Replication factor A protein 3 from Platyhelminthes presents a largely helical site in which aliphatic and aromatic side chains lie among glutamines and arginines. A binder must shield the nonpolar groups from water while leaving their polar neighbours solvated or suitably paired. The binder examined here is a nanobody. Nothing has been tested at the bench: all structures and effects on binding are computed predictions.

Target sequence: MDRTIGARFRVTGAMLPNLVGRDVCVVGTVLNVASTGQRVRLRCVDGREIECNLQSQLQTSPENCVAELQGRVRNPQGTELDVTAEPILFSKEASEKFDADLYAQAVQLTAQFDRFYLQPMET

Starting nanobody: QVQLQESGGGLVQAGGSLRLSCAASGSSFIFDVMGWYRQAPGKEREFVAAIDDDGITNYRDSVKGRFTISRDNAKNTVYLQMNSLKPEDTAVYYCAAVRLGEPGISAYWGQGTQVTVSS

Folding the sequences together gives this model.
């Protein structure tokens, strides 16, 4: 039961176009948080910036921290994500050690195998 | 603490063969995917081959039929058998290993081993 299955959905920002309506996991650096605490701008591991809509207000100010966000791609351009799970925020120390290029390469490597990649769209 | 060490590179004539090895140390777990990338001078790093922990493989089109990836989970080692080598296979070959878990992906890269194929 500890085996990872298709729920991983890990993607880079460049993969988000053509994934509208799909549930994905995106990792990146938080660039800013809207005054409401419910919208963040995220720089994905490959440098693409997206807007992420949160279900609840963030209790901390995570600018410059790495975050993992699970959500649904809202638009065909792949620029907006509707976050559906509690954000995972890296500590400042972990964020400083995070290697975005290596993570992006890891995503590409696992994307070679269907069981680590996105589930097919319904229909 | 996880370290990947490549070996088996070298100089070989076109049409020849080499076998690359990559041993992982400092890990108490089996990686979900292991694989090989390569980078020639002035070019971007490119995917070569990968193998998952069930033994399913994937290859770059230009190496299919010539290269074979395999792994030995007991030794935490991945291999790349390279046959029918061509000068365009000349590159530094990097071992990669990926562990999926917790909230993220842990990725590891070796230092690379030079493969040079002379015409």
């Amino acid at each position: 039961m500890d085996r990872t299955i298709g729920a991983r959905f890990r993607v880079t920002g460049a993969m988000l176009p053509n994934l509208v309506g799909r549930d994905v996991c995106v990792v990146g650096t938080v660039l800013n948080v809207a005054s409401t605490g419910q919208r963040v701008r995220l720089r994905c591991v490959d440098g693409r910036e997206i807007e992420c809509n949160l279900q609840s207000q963030l209790q901390t100010s995570p600018e410059n921290c790495v975050a993992e966000l699970q959500g649904r791609v809202r638009n065909p351009q792949g620029t907006e994500l509707d976050v559906t799970a509690e954000p995972i925020l890296f500590s400042k120390e972990a964020s400083e050690k995070f290697d975005a290029d290596l993570y992006a390469q890891a995503v590409q490597l696992t994307a070679q195998f269907d069981r680590f990649y996105l589930q097919p769209m319904e229909t | 603490q996880v370290q990947l060490q490549e070996s088996g590179g070298g100089l070989v004539q076109a049409g020849g063969s080499l076998r690359l090895s990559c041993a992982a140390s400092g890990s108490s777990f089996i990686f979900d995917v292991m694989g090989w990338y390569r980078q020639a001078p002035g070019k971007e790093r490119e995917f070569v081959a990968a193998i998952d922990d069930d033994g399913i493989t994937n290859y770059r089109d230009s190496v299919k039929g010539r290269f074979t990836i395999s792994r030995d989970n007991a030794k935490n080692t991945v291999y790349l058998q390279m046959n029918s080598l061509k000068p365009e296979d000349t590159a530094v070959y990097y071992c990669a290993a990926v562990r999926l878990g917790e909230p993220g992906i842990s990725a590891y890269w070796g230092q690379g081993t030079q493969v040079t194929v002379s015409s």

Residues are numbered sequentially along each chain, not by an antibody scheme. All mutations are in the binder, and each mutant is built on and compared with the reference, the best design up to that point.

## I105W

The I105W mutant, modelled in complex with the target, is seemingly a stronger binder and becomes the reference. In CDR3, isoleucine rests against target R10 and Y103. Tryptophan keeps both contacts and reaches target A106 and V107, while binder V33, Y37 and R45 gain packing elsewhere. The broad indole probably helps by covering more of the nonpolar helix surface.

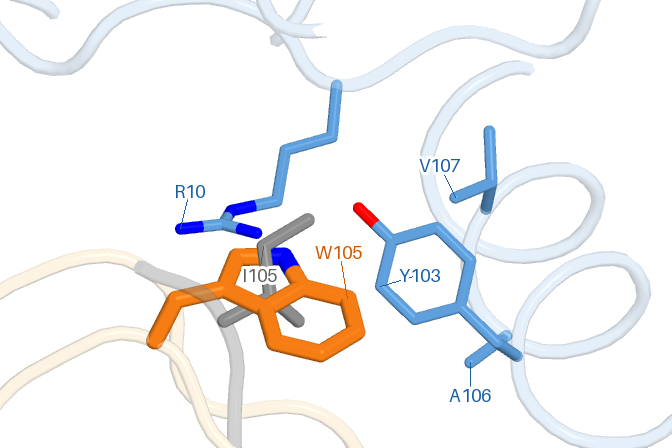
I105W beside target R10, Y103, A106 and V107, with the old side chain gray, the new one orange and target residues blue. In every panel, a dashed line is a polar contact in that particular model; the text follows the consensus of the predictions, so the two can differ.

## D32N/T57S

With D32N/T57S, the binder is predicted to hold the target more firmly, and both mutations are kept. In CDR1, residue 32 gives up a salt bridge to target R3 but still lies against target F116. In CDR2, residue 57 loses a marginal contact with target F113. These contacts do not explain the gain.

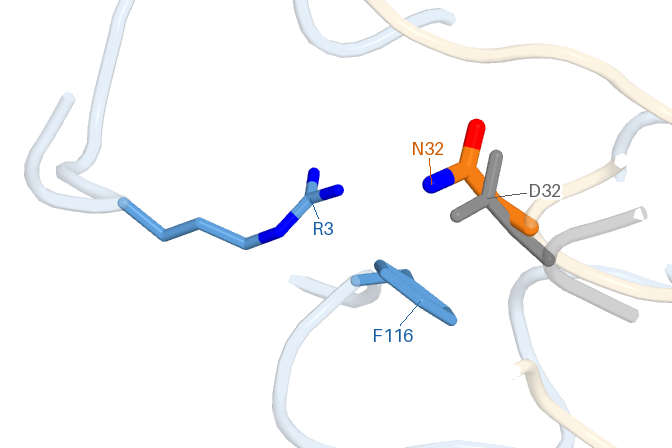
D32N with target R3 and F116.

## I51V/D53L/V98Y

I51V/D53L/V98Y is likely a major setback for predicted binding and is discarded. In the reference, binder I51 grazes target F113, binder D53 pairs with target R115, and binder V98 sits against target A106 and T110. The mutant cannot be placed reliably. Leucine cannot form the salt bridge and tyrosine may crowd the helix, but either explanation is conjecture.

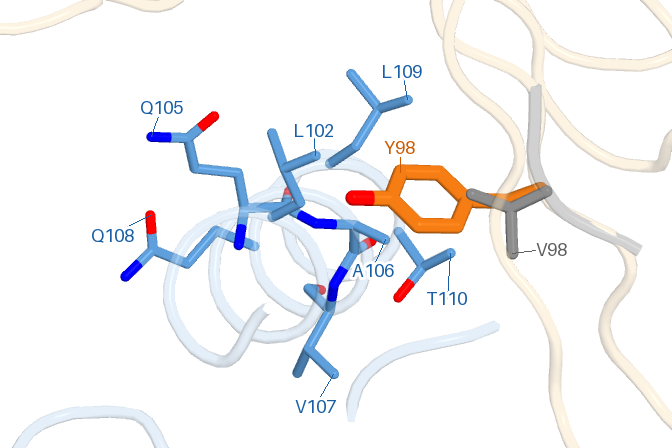
V98Y laid onto the reference pose, with target L102 and Q105 through T110.

## L100E/W105L

If L100E/W105L is introduced, the target is expected to find the binder a looser partner, so the reference stands. CDR3 residue 100 exchanges packing against target F116 for a salt bridge to target R10, while leucine at 105 still meets target R10, Y103 and A106. The binder shifts, bringing its P103 onto target I88 and F90 but drawing its N32 off target F116. The new ion pair may not repay the lost coverage of that aromatic ring.

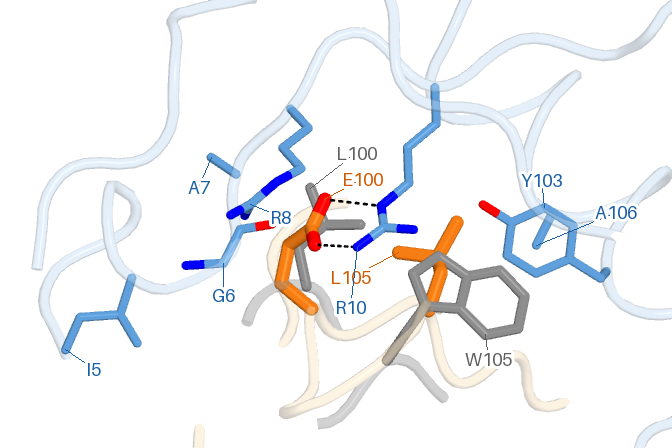
L100E/W105L, with the old binder laid onto the new pose, near target I5 through R8, R10, Y103 and A106.

## N58P/L100E/W105L

The predicted binding outcome for N58P/L100E/W105L, relative to the reference, is a gain, and all three mutations are carried forward. Only N58P distinguishes this mutant from the preceding one, so proline makes the difference in this background. In CDR2, asparagine donates a hydrogen bond to the backbone of target Q112; proline instead nestles against target Q112, F113 and F116.

The pose shifts here too. Binder E100 hydrogen-bonds to the backbone of target A7, binder N32 and V33 leave target F116 for I5, and binder D52 pairs with target R3. The rigid, nonpolar proline ring plausibly supplies the cover for target F116 that residue 100 no longer provides.

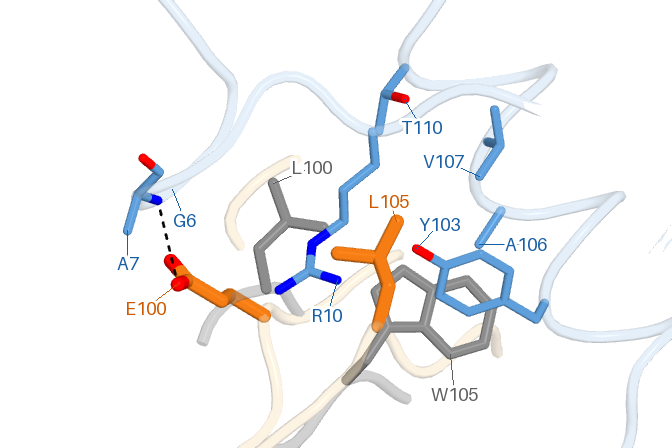
L100E/W105L in the N58P background, with the old binder laid onto the new pose, near target G6, A7, R10, Y103 and A106.

## D52E/P58V

Modelled with the target, D52E/P58V appears to be a weaker binder and is set aside. Glutamate retains the charge at 52 yet loses the salt bridge to target R3 and the hydrogen bond to target Y117. Valine at 58 keeps target F113 but releases Q112 and F116. Both mutations broadly preserve chemical character, which suggests that reach or shape matters at one or both positions.

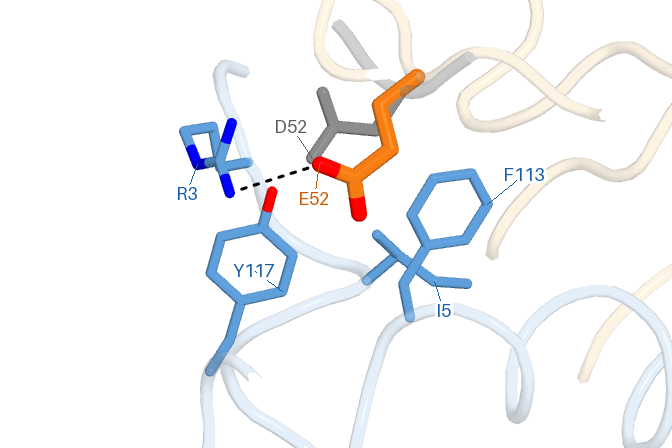
D52E with target R3, I5, F113 and Y117.

## P58R/P103I

With P58R/P103I, the binder is predicted to hold the target far less firmly, and neither mutation is kept. Arginine hydrogen-bonds to the backbone of target Q112 but misses F116. In CDR3, isoleucine abandons the contacts of proline with target I88 and F90 and only brushes R10. Lost packing and greater backbone freedom could both contribute.

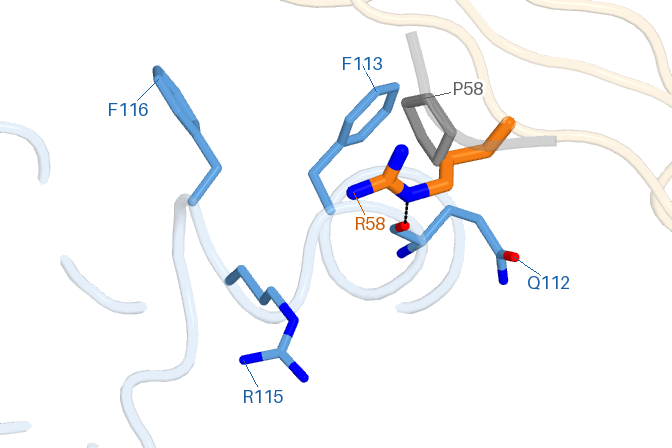
P58R with target Q112, F113, R115 and F116.

## D54T/A96S/E100P

D54T/A96S/E100P is predicted to be a severe setback and is dropped. Threonine at 54 still touches target R3 but cannot pair with its charge, and residue 96 remains at the fringe of target L109. Proline at 100 loses the packing with target G6 and A7 and the hydrogen bond to the latter. It may also distort CDR3, since binder G104 loses its backbone hydrogen bond to target R10.

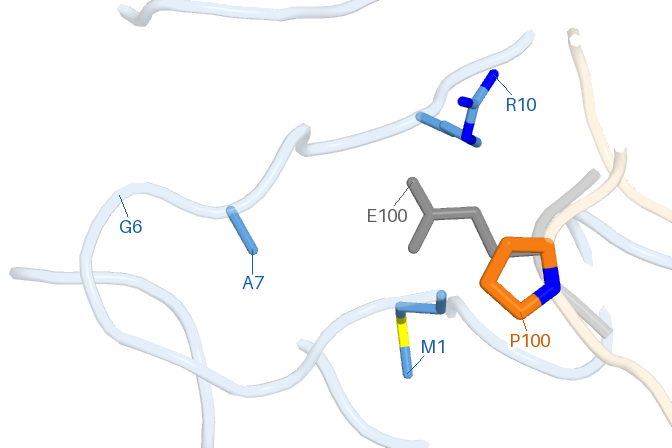
E100P with target M1, G6, A7 and R10.

## D52R/I56D/A107L

If D52R/I56D/A107L is built in, the target is expected to find an essentially unchanged partner, and the reference is retained. Arginine at 52 lies against target F113 and Y117 but forfeits the polar bonds of aspartate, and aspartate at 56 loses target F116. Leucine at 107 adds target Q105 to existing contacts with L102 and A106. Losses in CDR2 may offset a gain in CDR3.

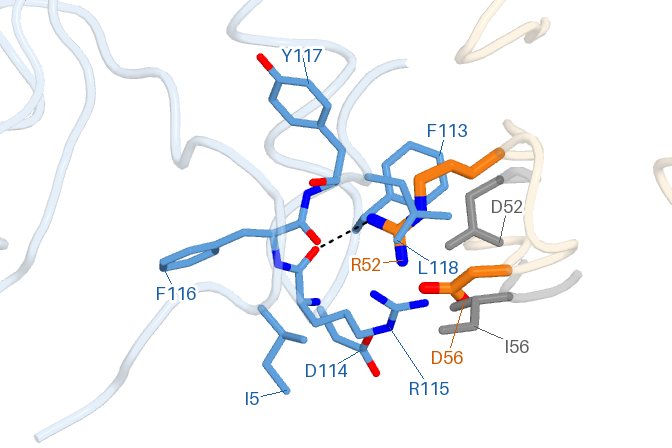
D52R/I56D with target I5 and F113 through L118.

## S28N/I56N/E102R

Against the reference, the computed outcome for S28N/I56N/E102R is a wash, and the mutant is not adopted. Binder residues 28 and 102 make no lasting target contact before or after mutation. Asparagine at 56 touches target F113 and F116 as isoleucine does, suggesting that a neutral polar group of similar size is tolerated.

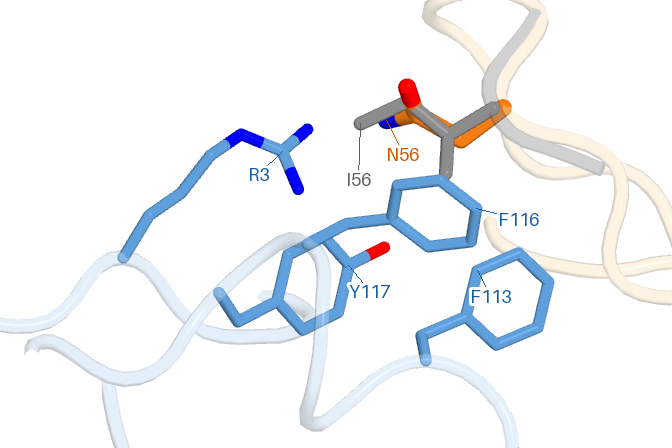
I56N with target R3, F113, F116 and Y117.

## A107W

The modelled A107W mutant is seemingly a much weaker binder and is rejected. Alanine sits against target L102 and A106, whereas the mutant yields no dependable binding geometry. The rigid indole is probably too large for the space beside the helix.

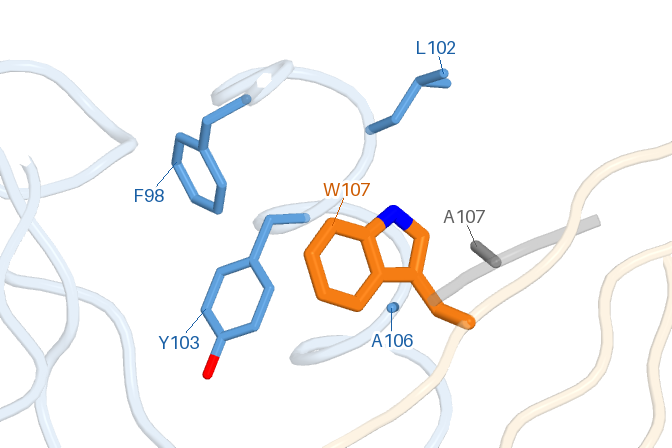
A107W with target F98, L102, Y103 and A106.

## D52R/P58A

With D52R/P58A, the predicted grip on the target is far weaker, leaving the reference in place. Arginine keeps target F113 but loses the bonds to R3 and Y117, and binder D54 also loses its salt bridge to target R3. Alanine at 58 falls short of target F116. Because D52R also occurs in a neutral mutant, suspicion falls on removing the proline, although neither mutation is isolated.

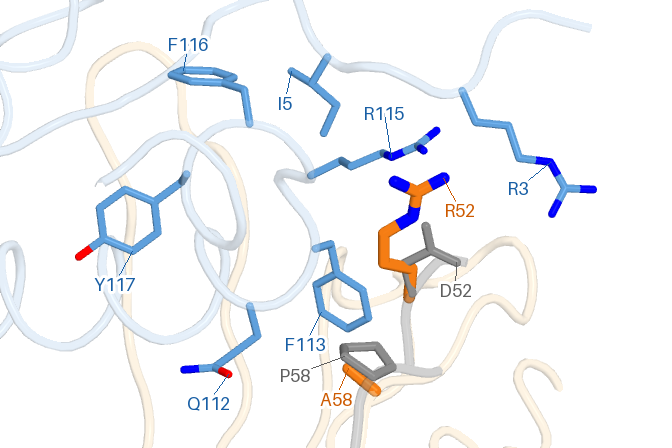
D52R/P58A with target R3, Q112, F113, F116 and Y117.

## A107L

A107L alone is likely an improvement in predicted binding and joins the reference. Leucine retains target L102 and A106 and extends to Q105. Elsewhere, binder D52 gains contact with target I5, while binder G104 loses its hydrogen bond to target R10. Leucine appears to fill space that alanine leaves empty, without the bulk of tryptophan. The result also implies that D52R/I56D masks this benefit when the three are combined.

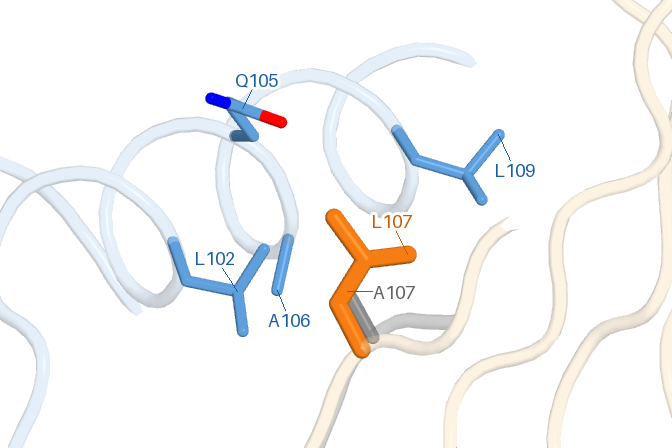
A107L with target L102, Q105, A106 and L109.

## D52Y/L107D

If D52Y/L107D is introduced, the binder is expected to become a far looser partner, and the pair is discarded. In the reference, binder D52 touches target I5 and F113 and hydrogen-bonds to Y117, while binder L107 covers target L102, Q105 and A106. No trustworthy complex emerges for the mutant. Tyrosine may crowd the first site, and a carboxylate would be costly to bury at the second.

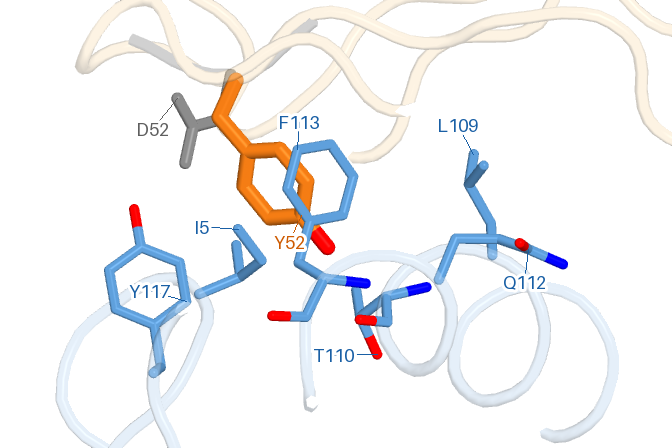
D52Y laid onto the reference pose, with target I5, L109, F113 and Y117.

## D54F

The predicted outcome for D54F, compared with the reference, is neither gain nor loss, so aspartate stays. In this reference it only skims target Y117, and phenylalanine makes similarly glancing contact with target R3 and Y117. Although CDR3 regains contacts with target A7 and R10, the ring itself seems too peripheral to bury useful surface.

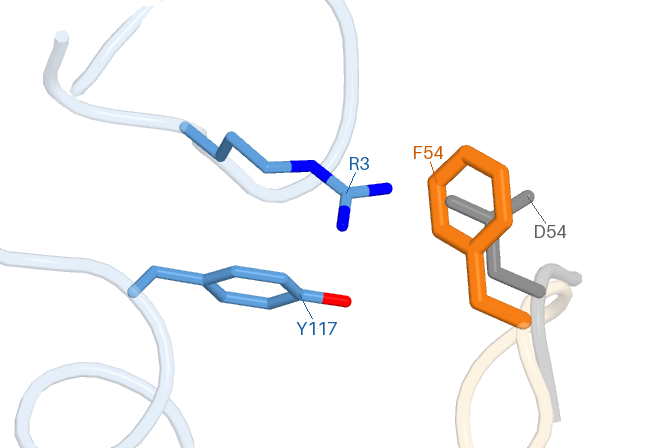
D54F with target R3 and Y117.

## V33L

In the modelled complex, V33L seems a weaker binder, and valine is retained. Leucine keeps the CDR1 contacts with target I5, L109 and F113 and adds T110. However, binder D52, P58 and V98 lose target I5, F116 and L109, respectively. The longer side chain may prop the surfaces apart at the expense of its neighbours.

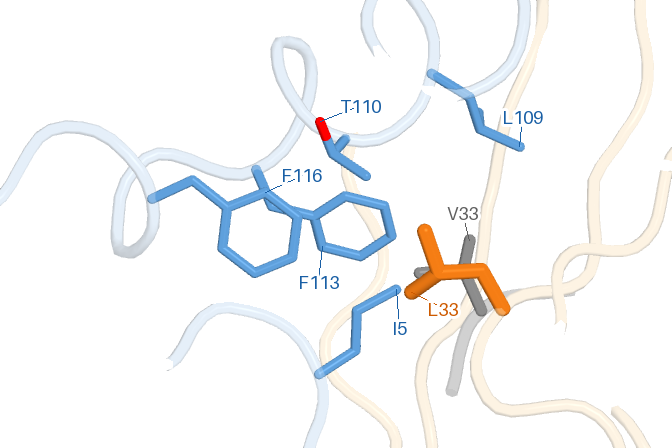
V33L with target I5, L109, T110, F113 and F116.

## P58W

With P58W, the binder is predicted to hold the target much less firmly, so proline remains. Tryptophan lies against and hydrogen-bonds to target Q112 but leaves F113 and F116, and binder D52 loses target I5 and Y117. Like every other alternative to proline examined here, it misses target F116, which suggests that fit to the aromatic patch matters more than size or hydrogen bonding.

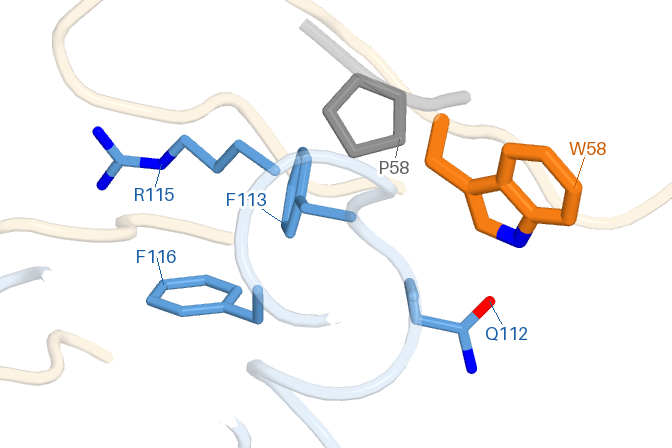
P58W with target Q112, F113, R115 and F116.

## L107Y

L107Y is likely a setback for computed binding and is not kept. Tyrosine meets target L102, Q105 and A106 just as leucine does, but binder V98 loses target L109. The contacts explain little, though the results for both tyrosine and tryptophan suggest that aromatic rings fit this position poorly.

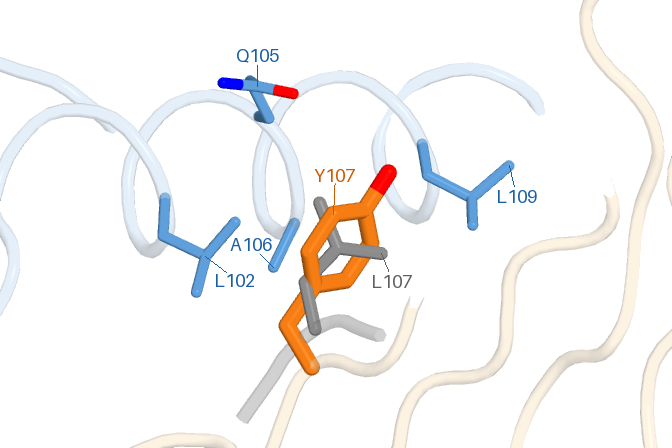
L107Y with target L102, Q105, A106 and L109.

## The resulting design and its interface

The best design overall is the reference established by A107L. It differs from the start by D32N/T57S/N58P/L100E/I105L/A107L, is predicted to bind far better, and has a confidently modelled interface.

Final nanobody: QVQLQESGGGLVQAGGSLRLSCAASGSSFIFNVMGWYRQAPGKEREFVAAIDDDGISPYRDSVKGRFTISRDNAKNTVYLQMNSLKPEDTAVYYCAAVREGEPGLSLYWGQGTQVTVSS

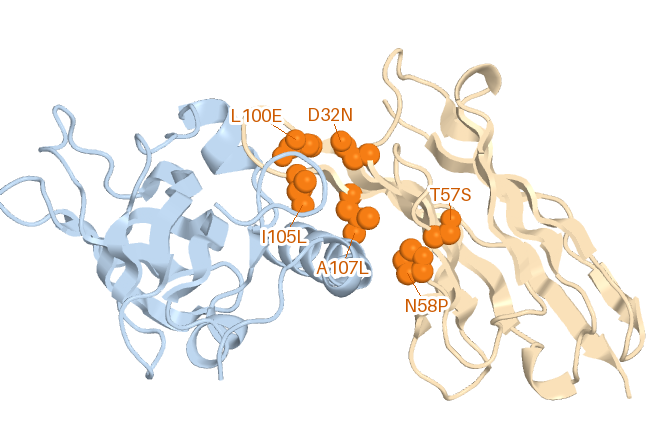
The final complex, with the target pale blue, the binder pale orange and side chains that differ from the start as orange spheres.

The predictions favor compact nonpolar side chains along the helical face of the target. Binder P58, supported by A50 and I56, covers the patch around target F113 and F116. Binder V33, Y37, F47 and V98 surround target L109, and leucines at 105 and 107 flank target A106, while binder P103 rests on target I88 and F90. Support is most direct for proline at 58, valine at 33 and leucine at 107. At 105, tryptophan outperforms isoleucine, but leucine is never assessed alone.

Polar contacts complete the modelled interface: binder D52 hydrogen-bonds to target Y117, binder E100 pairs with target R10, and the backbone of binder G104 bonds to target E68, although their separate contributions are unresolved. Binder positions 28, 54 and 102 appear more permissive. The predictions disfavor replacing proline at 58, enlarging valine at 33 and placing aromatic rings at 107, and, less certainly, charge at 107 or bulk at 52 and 98.